Minibinder design against a DUF177 domain-containing protein from Bacteroidota

Target sequence: MKTYQTIQPEVIVGLGEKTEFLEKEAPFLTVIKLHIQLEDWLGDDLMECHPCYIVTEKLKTGLQTTKFTGFEFSEMIVTKDEYFNDNYQLNKSLPEFYWMKIIGKQDVDDIIIGPEKSLLVDEELLNYLKNNFTLNYMDVNPERNEFDDLLDQMIAESKKNK

Starting binder: MTKKEIAEKIIKPLEKQVTNKPKKKEIDVEELLEKITVFINYAAENDDDDDDDDDDILRAYMFELKYYGRQYPLTKKRYREIKEKIKEKFF

Here is the predicted structure of the unmutated complex.
């Protein structure tokens, strides 16, 4: 039913010091309170700030008019880091940004966090996003890299020692 | 796998992430080394157990390493620095 595609939104923001995690030690996967620090904004409506995803109000509002599922929106703390004023052009107001929480389940919802921790979207939702929003710096179905191969080898070798 | 064996195998993927693409914010080599060290220690200490939870944590650590490279592109200079620090610590 669902045909998931992997997407990697632009990484151009960082986590701020007021961010709170559920976990007390790495890996920190569950955010309770999100603070982002803008480094720049190049116009994309969806950005990644692992383990969180950030959207413009335009994208949030657009998704809320659809029946797609697997996400919730929340407010967050937004500040600018030390590089923002040098990077960003002063003539244009920033949009409002929102935390898009990914709560979907595989084969039920249109957007999920996959087992490899990547963001997965159903092809219909992906088409909607690409047709309605600015996503110039988002990668779709990025190629596997050498880290992926190393991980596969390590898991396979662990099982052989049985 | 031993910590040394894992450290040897990490160097190649790091080399493949090297880019000349300019970025104002430079990589913090000590922070990257810390993330690599945490990964190596976890992977080596949990090598014998195939618990699904252990695999899930290993995948989470690997994703953090991959994400860090997307956040802070690795230059040739910084690659040489991190490679030497990995060798110093694990070899």
């Amino acid at each position: 039913m669902k045909t998931y595609q992997t997407i990697q939104p632009e990484v151009i923001v960082g986590l701020g010091e007021k961010t709170e995690f559920l976990e007390k030690e790495a890996p920190f996967l569950t955010v309770i309170k999100l603070h982002i620090q803008l480094e720049d904004w190049l116009g994309d409506d969806l950005m990644e700030c692992h383990p969180c995803y950030i959207v413009t109000e335009k994208l949030k509002t657009g998704l809320q008019t659809t029946k797609f599922t697997g996400f919730e929106f929340s407010e967050m703390i937004v500040t600018k880091d030390e590089y923002f004023n040098d990077n960003y052009q002063l003539n244009k107001s920033l949009p409002e940004f929102y935390w898009m929480k990914i709560i979907g389940k595989q084969d039920v919802d249109d957007i999920i966090i996959g087992p490899e921790k990547s963001l997965l979207v159903d092809e219909e939702l992906l088409n909607y996003l690409k047709n309605n929003f600015t996503l110039n710096y988002m990668d779709v179905n990025p190629e596997r890299n050498e880290f992926d191969d190393l991980l596969d080898q390590m898991i396979a070798e662990s099982k052989k020692n049985k | 796998m031993t910590k040394k064996e894992i450290a040897e195998k990490i160097i190649k993927p790091l080399e493949k992430q090297v880019t000349n693409k300019p970025k104002k914010k430079e990589i913090d080599v000590e922070e990257l080394l810390e993330k690599i060290t945490v990964f190596i220690n976890y992977a080596a200490e949990n090598d014998d157990d195939d618990d699904d939870d252990d695999d899930d944590i290993l995948r989470a650590y690997m994703f953090e390493l991959k994400y860090y490279g997307r956040q802070y592109p690795l230059t040739k200079k910084r690659y040489r620095e991190i490679k030497e620090k990995i060798k110093e610590k694990f070899f």

All structures and changes in binding described here are computational predictions, and none is confirmed by measurement.

1. Isoleucine in place of Pro13, together with valine in place of Ile57, is expected to help. Ile13, in the binder's first helix, keeps proline's contacts with target Glu146 and Phe147 and also reaches Leu150. Val57, in the third helix, stays against target Pro27 and adds Phe28. Both extend nonpolar contact, and removing proline may also steady the helix, but the credit cannot be divided between them. This candidate becomes the baseline.

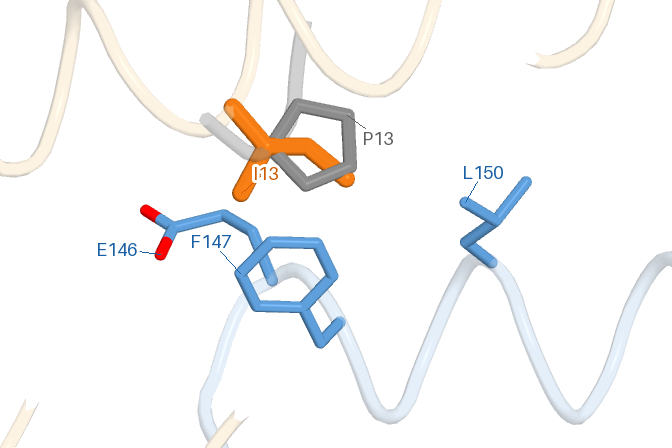
Isoleucine in place of Pro13 beside target Glu146, Phe147 and Leu150, with the old side chain gray, the new one orange and target residues blue. The close-ups each come from a single predicted structure, whose polar contacts are dashed; the discussion ignores those that don't recur across predictions.

2. Glutamine in place of Asp50 leaves predicted binding about the same. This binder loop residue trades contact with target Lys162 for contact with Ser158, near the end of the target's C-terminal helix. Its negative charge appears dispensable, and the baseline stays.

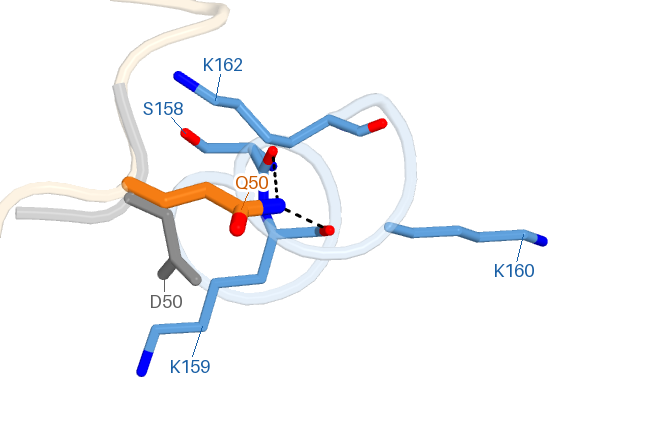
Glutamine in place of Asp50, with target Ser158, Lys159, Lys160 and Lys162.

3. Arginine in place of Gln17 is computed to be neutral. Glutamine, in the first helix, hydrogen-bonds to target Asn145 and touches Phe147. Arginine touches both and forms a salt bridge with Glu146, but the hydrogen bond goes, as do the contacts of binder Ile10 and Leu14 with Phe147. Gains and losses may cancel, and the replacement is not kept.

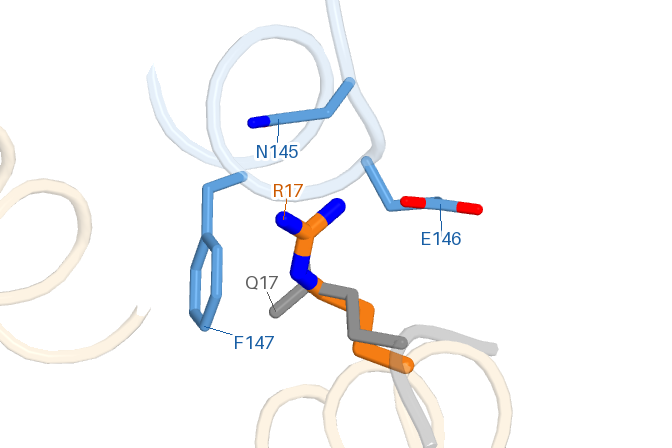
Arginine in place of Gln17, with target Asn145, Glu146 and Phe147.

4. With tyrosine in place of Ile13 and valine in place of Tyr61, the candidate is far less likely to bind, by the model. Tyr13 retains target Phe147 but loses Glu146 and Leu150, suggesting that the ring fits poorly where isoleucine sat. In the third helix, Tyr61 rests on target Ala26 and Pro27, whereas the shorter valine makes no lasting contact. Either loss could contribute, and both replacements are dropped.

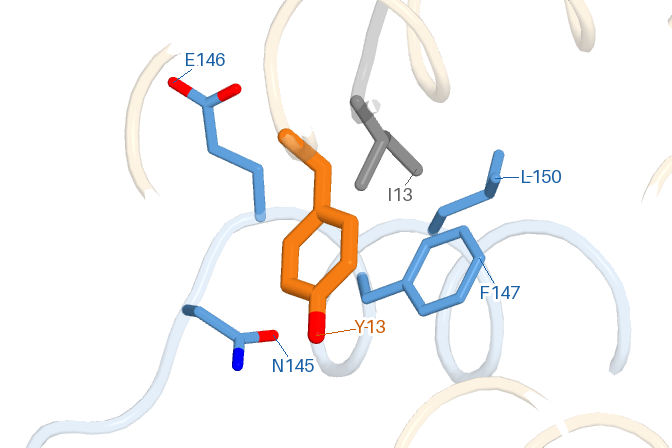
Tyrosine in place of Ile13, with target Asn145, Glu146, Phe147 and Leu150.

5. Valine in place of Leu65 makes little difference to predicted binding. Both side chains reach target Phe147 from the third helix, so a smaller hydrophobic residue seems sufficient here. The baseline keeps leucine.

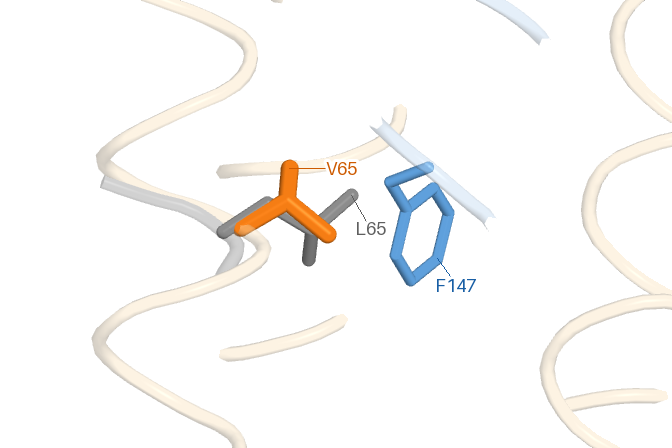
Valine in place of Leu65, with target Phe147.

6. Glycine in place of Asp50, combined with lysine in place of Tyr61, is expected neither to help nor to hurt. Gly50 makes backbone hydrogen bonds to target Ser158 and Lys162, while binder Asp47 and Asp49 lose theirs to Ser158. Lys61 gives up the tyrosine's contacts with target Ala26 and Pro27. Unless glycine compensates, those contacts are expendable, which points tentatively to Tyr13 as the larger problem in candidate 4. The baseline is unchanged.

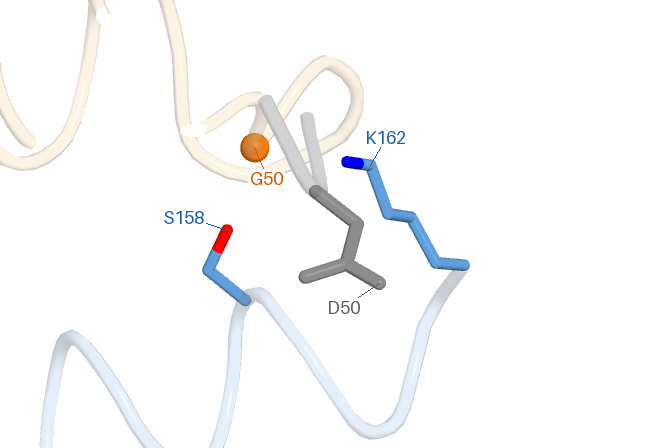
Glycine in place of Asp50, with target Ser158 and Lys162 and the old binder laid onto the new pose.

7. Alanine in place of Ile13 and aspartate in place of Arg70 are together computed to be strongly unfavorable. Alanine still touches target Glu146 and Phe147 but falls short of Leu150. Arg70, in the third helix, lies against target Gln8 and Val11, hydrogen-bonds to the backbone of Pro9 and forms a salt bridge with Glu48. Aspartate offers only a hydrogen bond to Gln8, and its charge is ill suited to a site near a glutamate. The two effects cannot be separated, and neither replacement is kept.

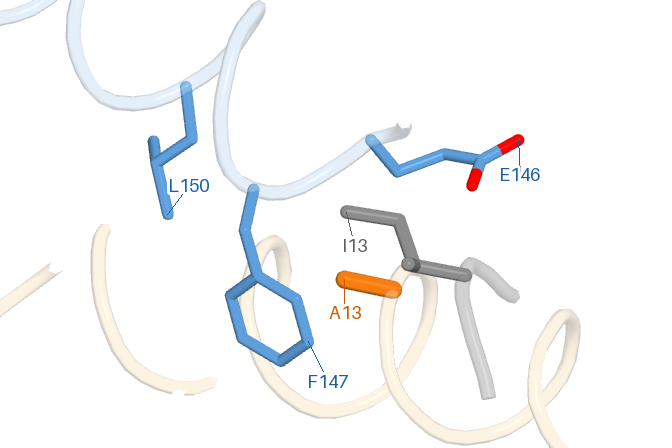
Alanine in place of Ile13, with target Glu146, Phe147 and Leu150.

8. Asparagine in place of Ile13 is expected to hurt. It stays against target Glu146 and Phe147 and adds a hydrogen bond to the Glu146 backbone, but loses Leu150. Because this replacement comes alone, it shows that position 13 matters. Proline, tyrosine, alanine and asparagine all miss Leu150, so isoleucine's advantage probably lies in covering that leucine and Phe147 together. Ile13 stays.

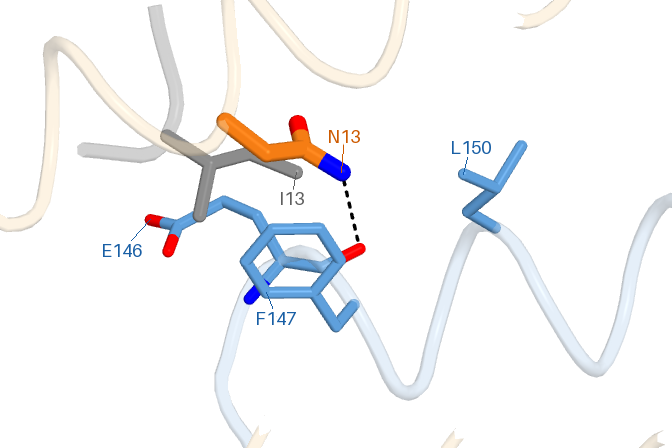
Asparagine in place of Ile13, with target Glu146, Phe147 and Leu150.

9. The candidate with leucine in place of Ile6 and tryptophan in place of Tyr61 is about as likely to bind as the baseline, by the model. Leu6, in the first helix, preserves the contact with target Met154, and Trp61 preserves those with Ala26 and Pro27. The larger ring finds no new partner, and the pair is not carried forward.

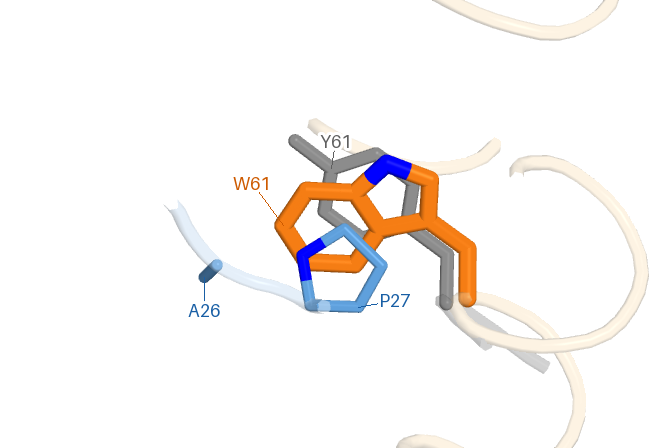
Tryptophan in place of Tyr61, with target Ala26 and Pro27.

10. Asparagine in place of Tyr67 is expected to hurt badly. From the third helix, tyrosine lies against target Val11, Glu48, Cys49 and His50 and hydrogen-bonds to the backbone of Glu48 and His50. Asparagine retains only a contact with His50. The site seems to need tyrosine's reach, with a broad ring for packing and a hydroxyl for the target backbone. The baseline keeps Tyr67.

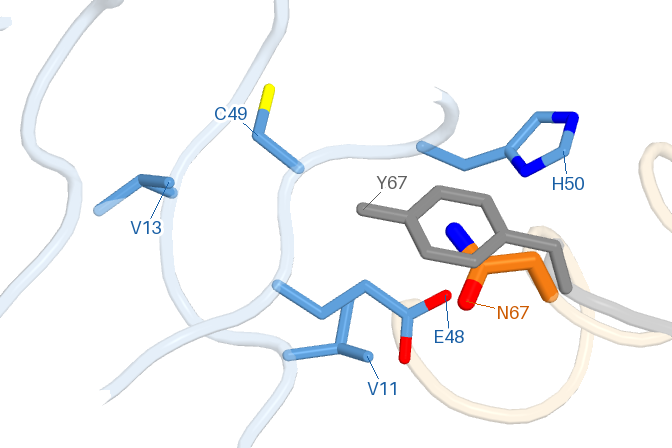
Asparagine in place of Tyr67, with target Val11, Val13, Glu48, Cys49 and His50.

11. Valine in place of Met62 is computed to be favorable. Methionine, in the third helix, touches target Phe147, Leu150 and Leu151, and valine keeps Phe147 and Leu151. Binder Phe39 now takes up Leu150, binder Lys9 hydrogen-bonds to target Gln153, and binder Asp56 regains a salt bridge with target Lys117, although some other contacts lapse. A compact side chain may let its neighbors settle more closely against the target helix. This candidate becomes the baseline.

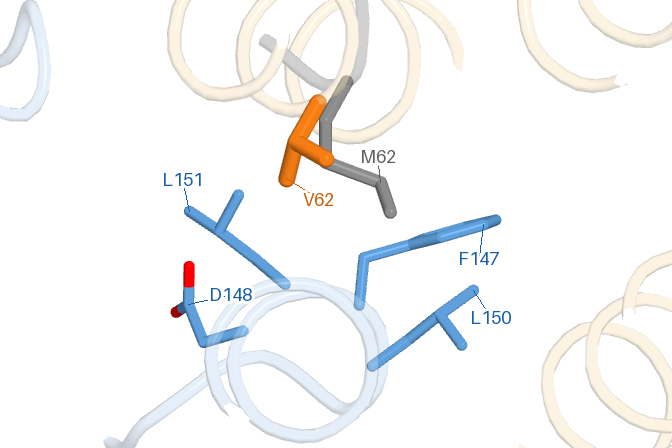
Valine in place of Met62, with target Phe147, Asp148, Leu150 and Leu151.

12. Isoleucine in place of Asp55 makes the design much less likely to bind, by the model. Early in the third helix, aspartate touches target Ile155 and forms a salt bridge with Lys159. Isoleucine holds no steady contact, despite the hydrophobic partner nearby, and binder Gln17 loses its hydrogen bonds to target Asn145 and Glu146. Aspartate may both anchor this end of the helix and stabilize its first turn. Asp55 is retained.

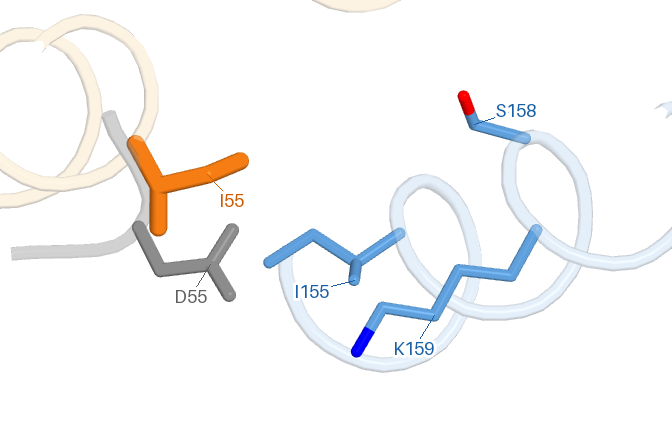
Isoleucine in place of Asp55, with target Ile155, Ser158 and Lys159.

13. Glycine in place of Asp50, this time alone, is computed to be neutral. In the present baseline, the aspartate forms a salt bridge with target Lys159 and touches Lys162. Glycine exchanges these for backbone hydrogen bonds to Ser158 and Lys162. The loop apparently has more than one way to meet the end of the target helix, and the baseline stands.

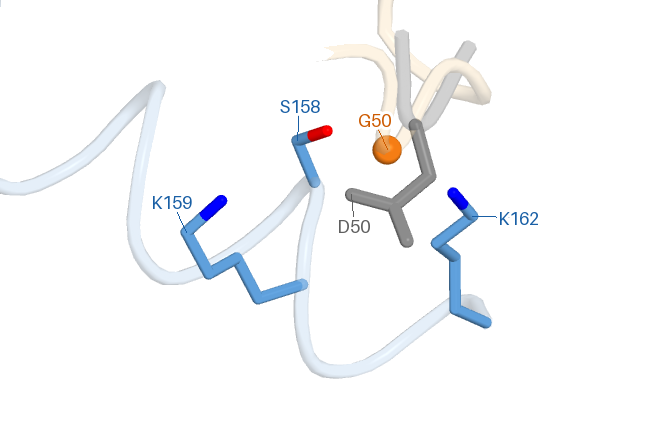
Glycine in place of Asp50, with target Ser158, Lys159 and Lys162.

14. Histidine in place of Phe39 is computed to be highly unfavorable. Phenylalanine, in the second helix, covers target Leu150 and Met154. The binder's pose shifts, and histidine instead touches target Pro27 and hydrogen-bonds to its backbone. The smaller, more polar ring probably suits the leucine and methionine surface poorly, and the replacement is dropped.

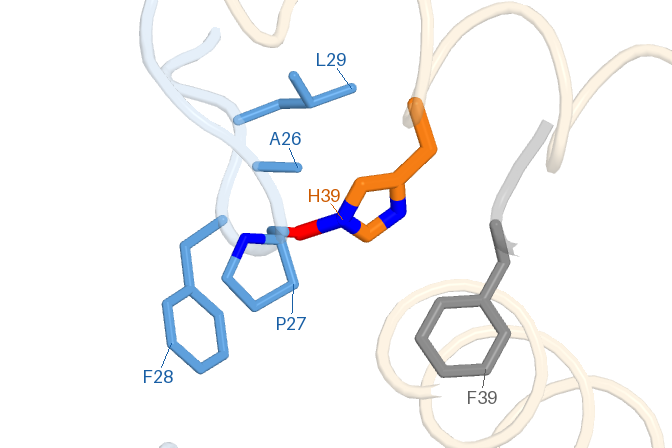
Histidine in place of Phe39, with target Ala26, Pro27, Phe28 and Leu29 and the old binder laid onto the new pose.

15. With glutamate in place of Asp52, no real change in binding is expected. Aspartate, at the start of the third helix, only grazes target Lys159, while the longer glutamate forms a salt bridge with it. Binder Asp50 and Asp55 already pair with that lysine in the baseline, so another partner may add little. Asp52 stays.

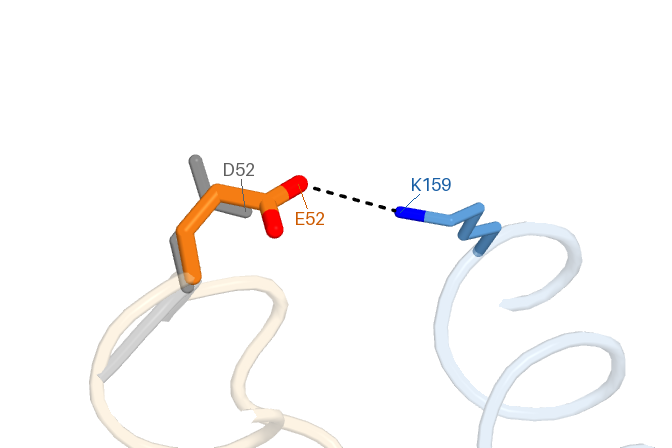
Glutamate in place of Asp52, with target Lys159.

16. Leucine in place of Asp47 leaves the design about as likely to bind, by the model. It removes a negative charge from the binder loop near target Glu157, touches Met154 and Ile155, and makes a backbone hydrogen bond to Ser158. Meanwhile, binder Lys9, Leu14 and Gln17 lose contacts along the first helix, which may offset the local gain. The replacement is not adopted.

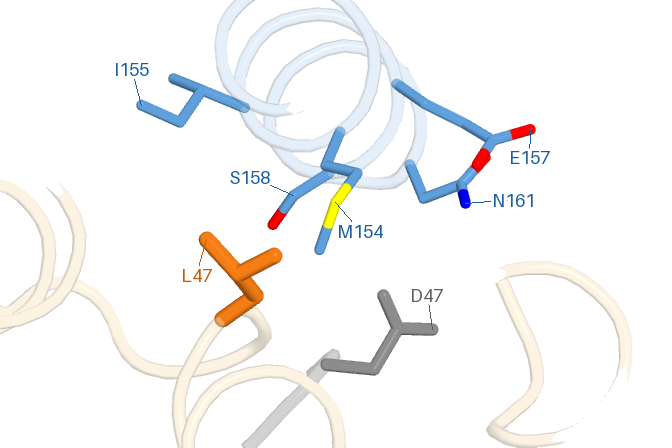
Leucine in place of Asp47, with target Met154, Ile155, Glu157, Ser158 and Asn161.

17. Leucine in place of Ile6, paired with leucine in place of Asp47, is computed to have little effect. Both leucines touch target Met154, and Leu47 again bonds through its backbone to Ser158, while binder Ala43 loses Met154. Relieving the like-charge pairing with target Glu157 again brings no predicted benefit, and the baseline stays.

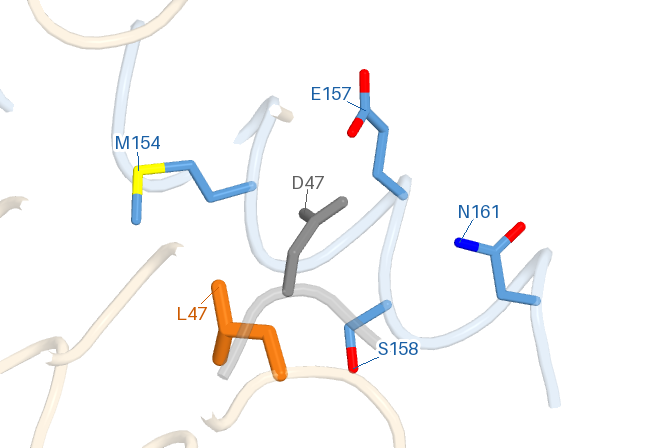
Leucine in place of Asp47, with target Met154, Glu157, Ser158 and Asn161.

The best design is candidate 11, which carries isoleucine in place of Pro13, valine in place of Ile57 and valine in place of Met62. By the model, it is far more likely to bind than the starting binder, and its interface is predicted with confidence.

Final binder: MTKKEIAEKIIKILEKQVTNKPKKKEIDVEELLEKITVFINYAAENDDDDDDDDDDVLRAYVFELKYYGRQYPLTKKRYREIKEKIKEKFF

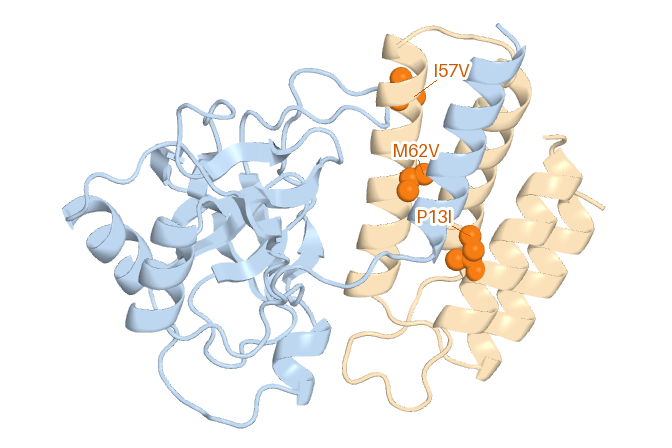
The whole final complex, with the target pale blue, the binder pale orange and the side chains that differ from the start as orange spheres.

The predictions favor a binder that covers the hydrophobic face of the target's C-terminal helix (Phe147, Leu150, Leu151 and Met154) with well-fitted nonpolar side chains. That means isoleucine at binder position 13, phenylalanine at 39 and a compact valine at 62. They also favor tyrosine at 67 against target Val11 and Glu48 to His50, and aspartate at 55 beside target Ile155 and Lys159. Binder Arg70 complements target Glu48 and Val57 meets target Pro27 and Phe28, though neither is tested alone.

The replacements to avoid, by the model, are a polar residue at binder position 13 or 39, a short side chain at 67 and isoleucine at 55. Alanine and tyrosine at 13 are also suspect, but appear only in paired replacements. Binder positions 6, 17, 47, 50, 52, 61 and 65 look more tolerant, and the new salt bridges at 17 and 52 bring no predicted gain.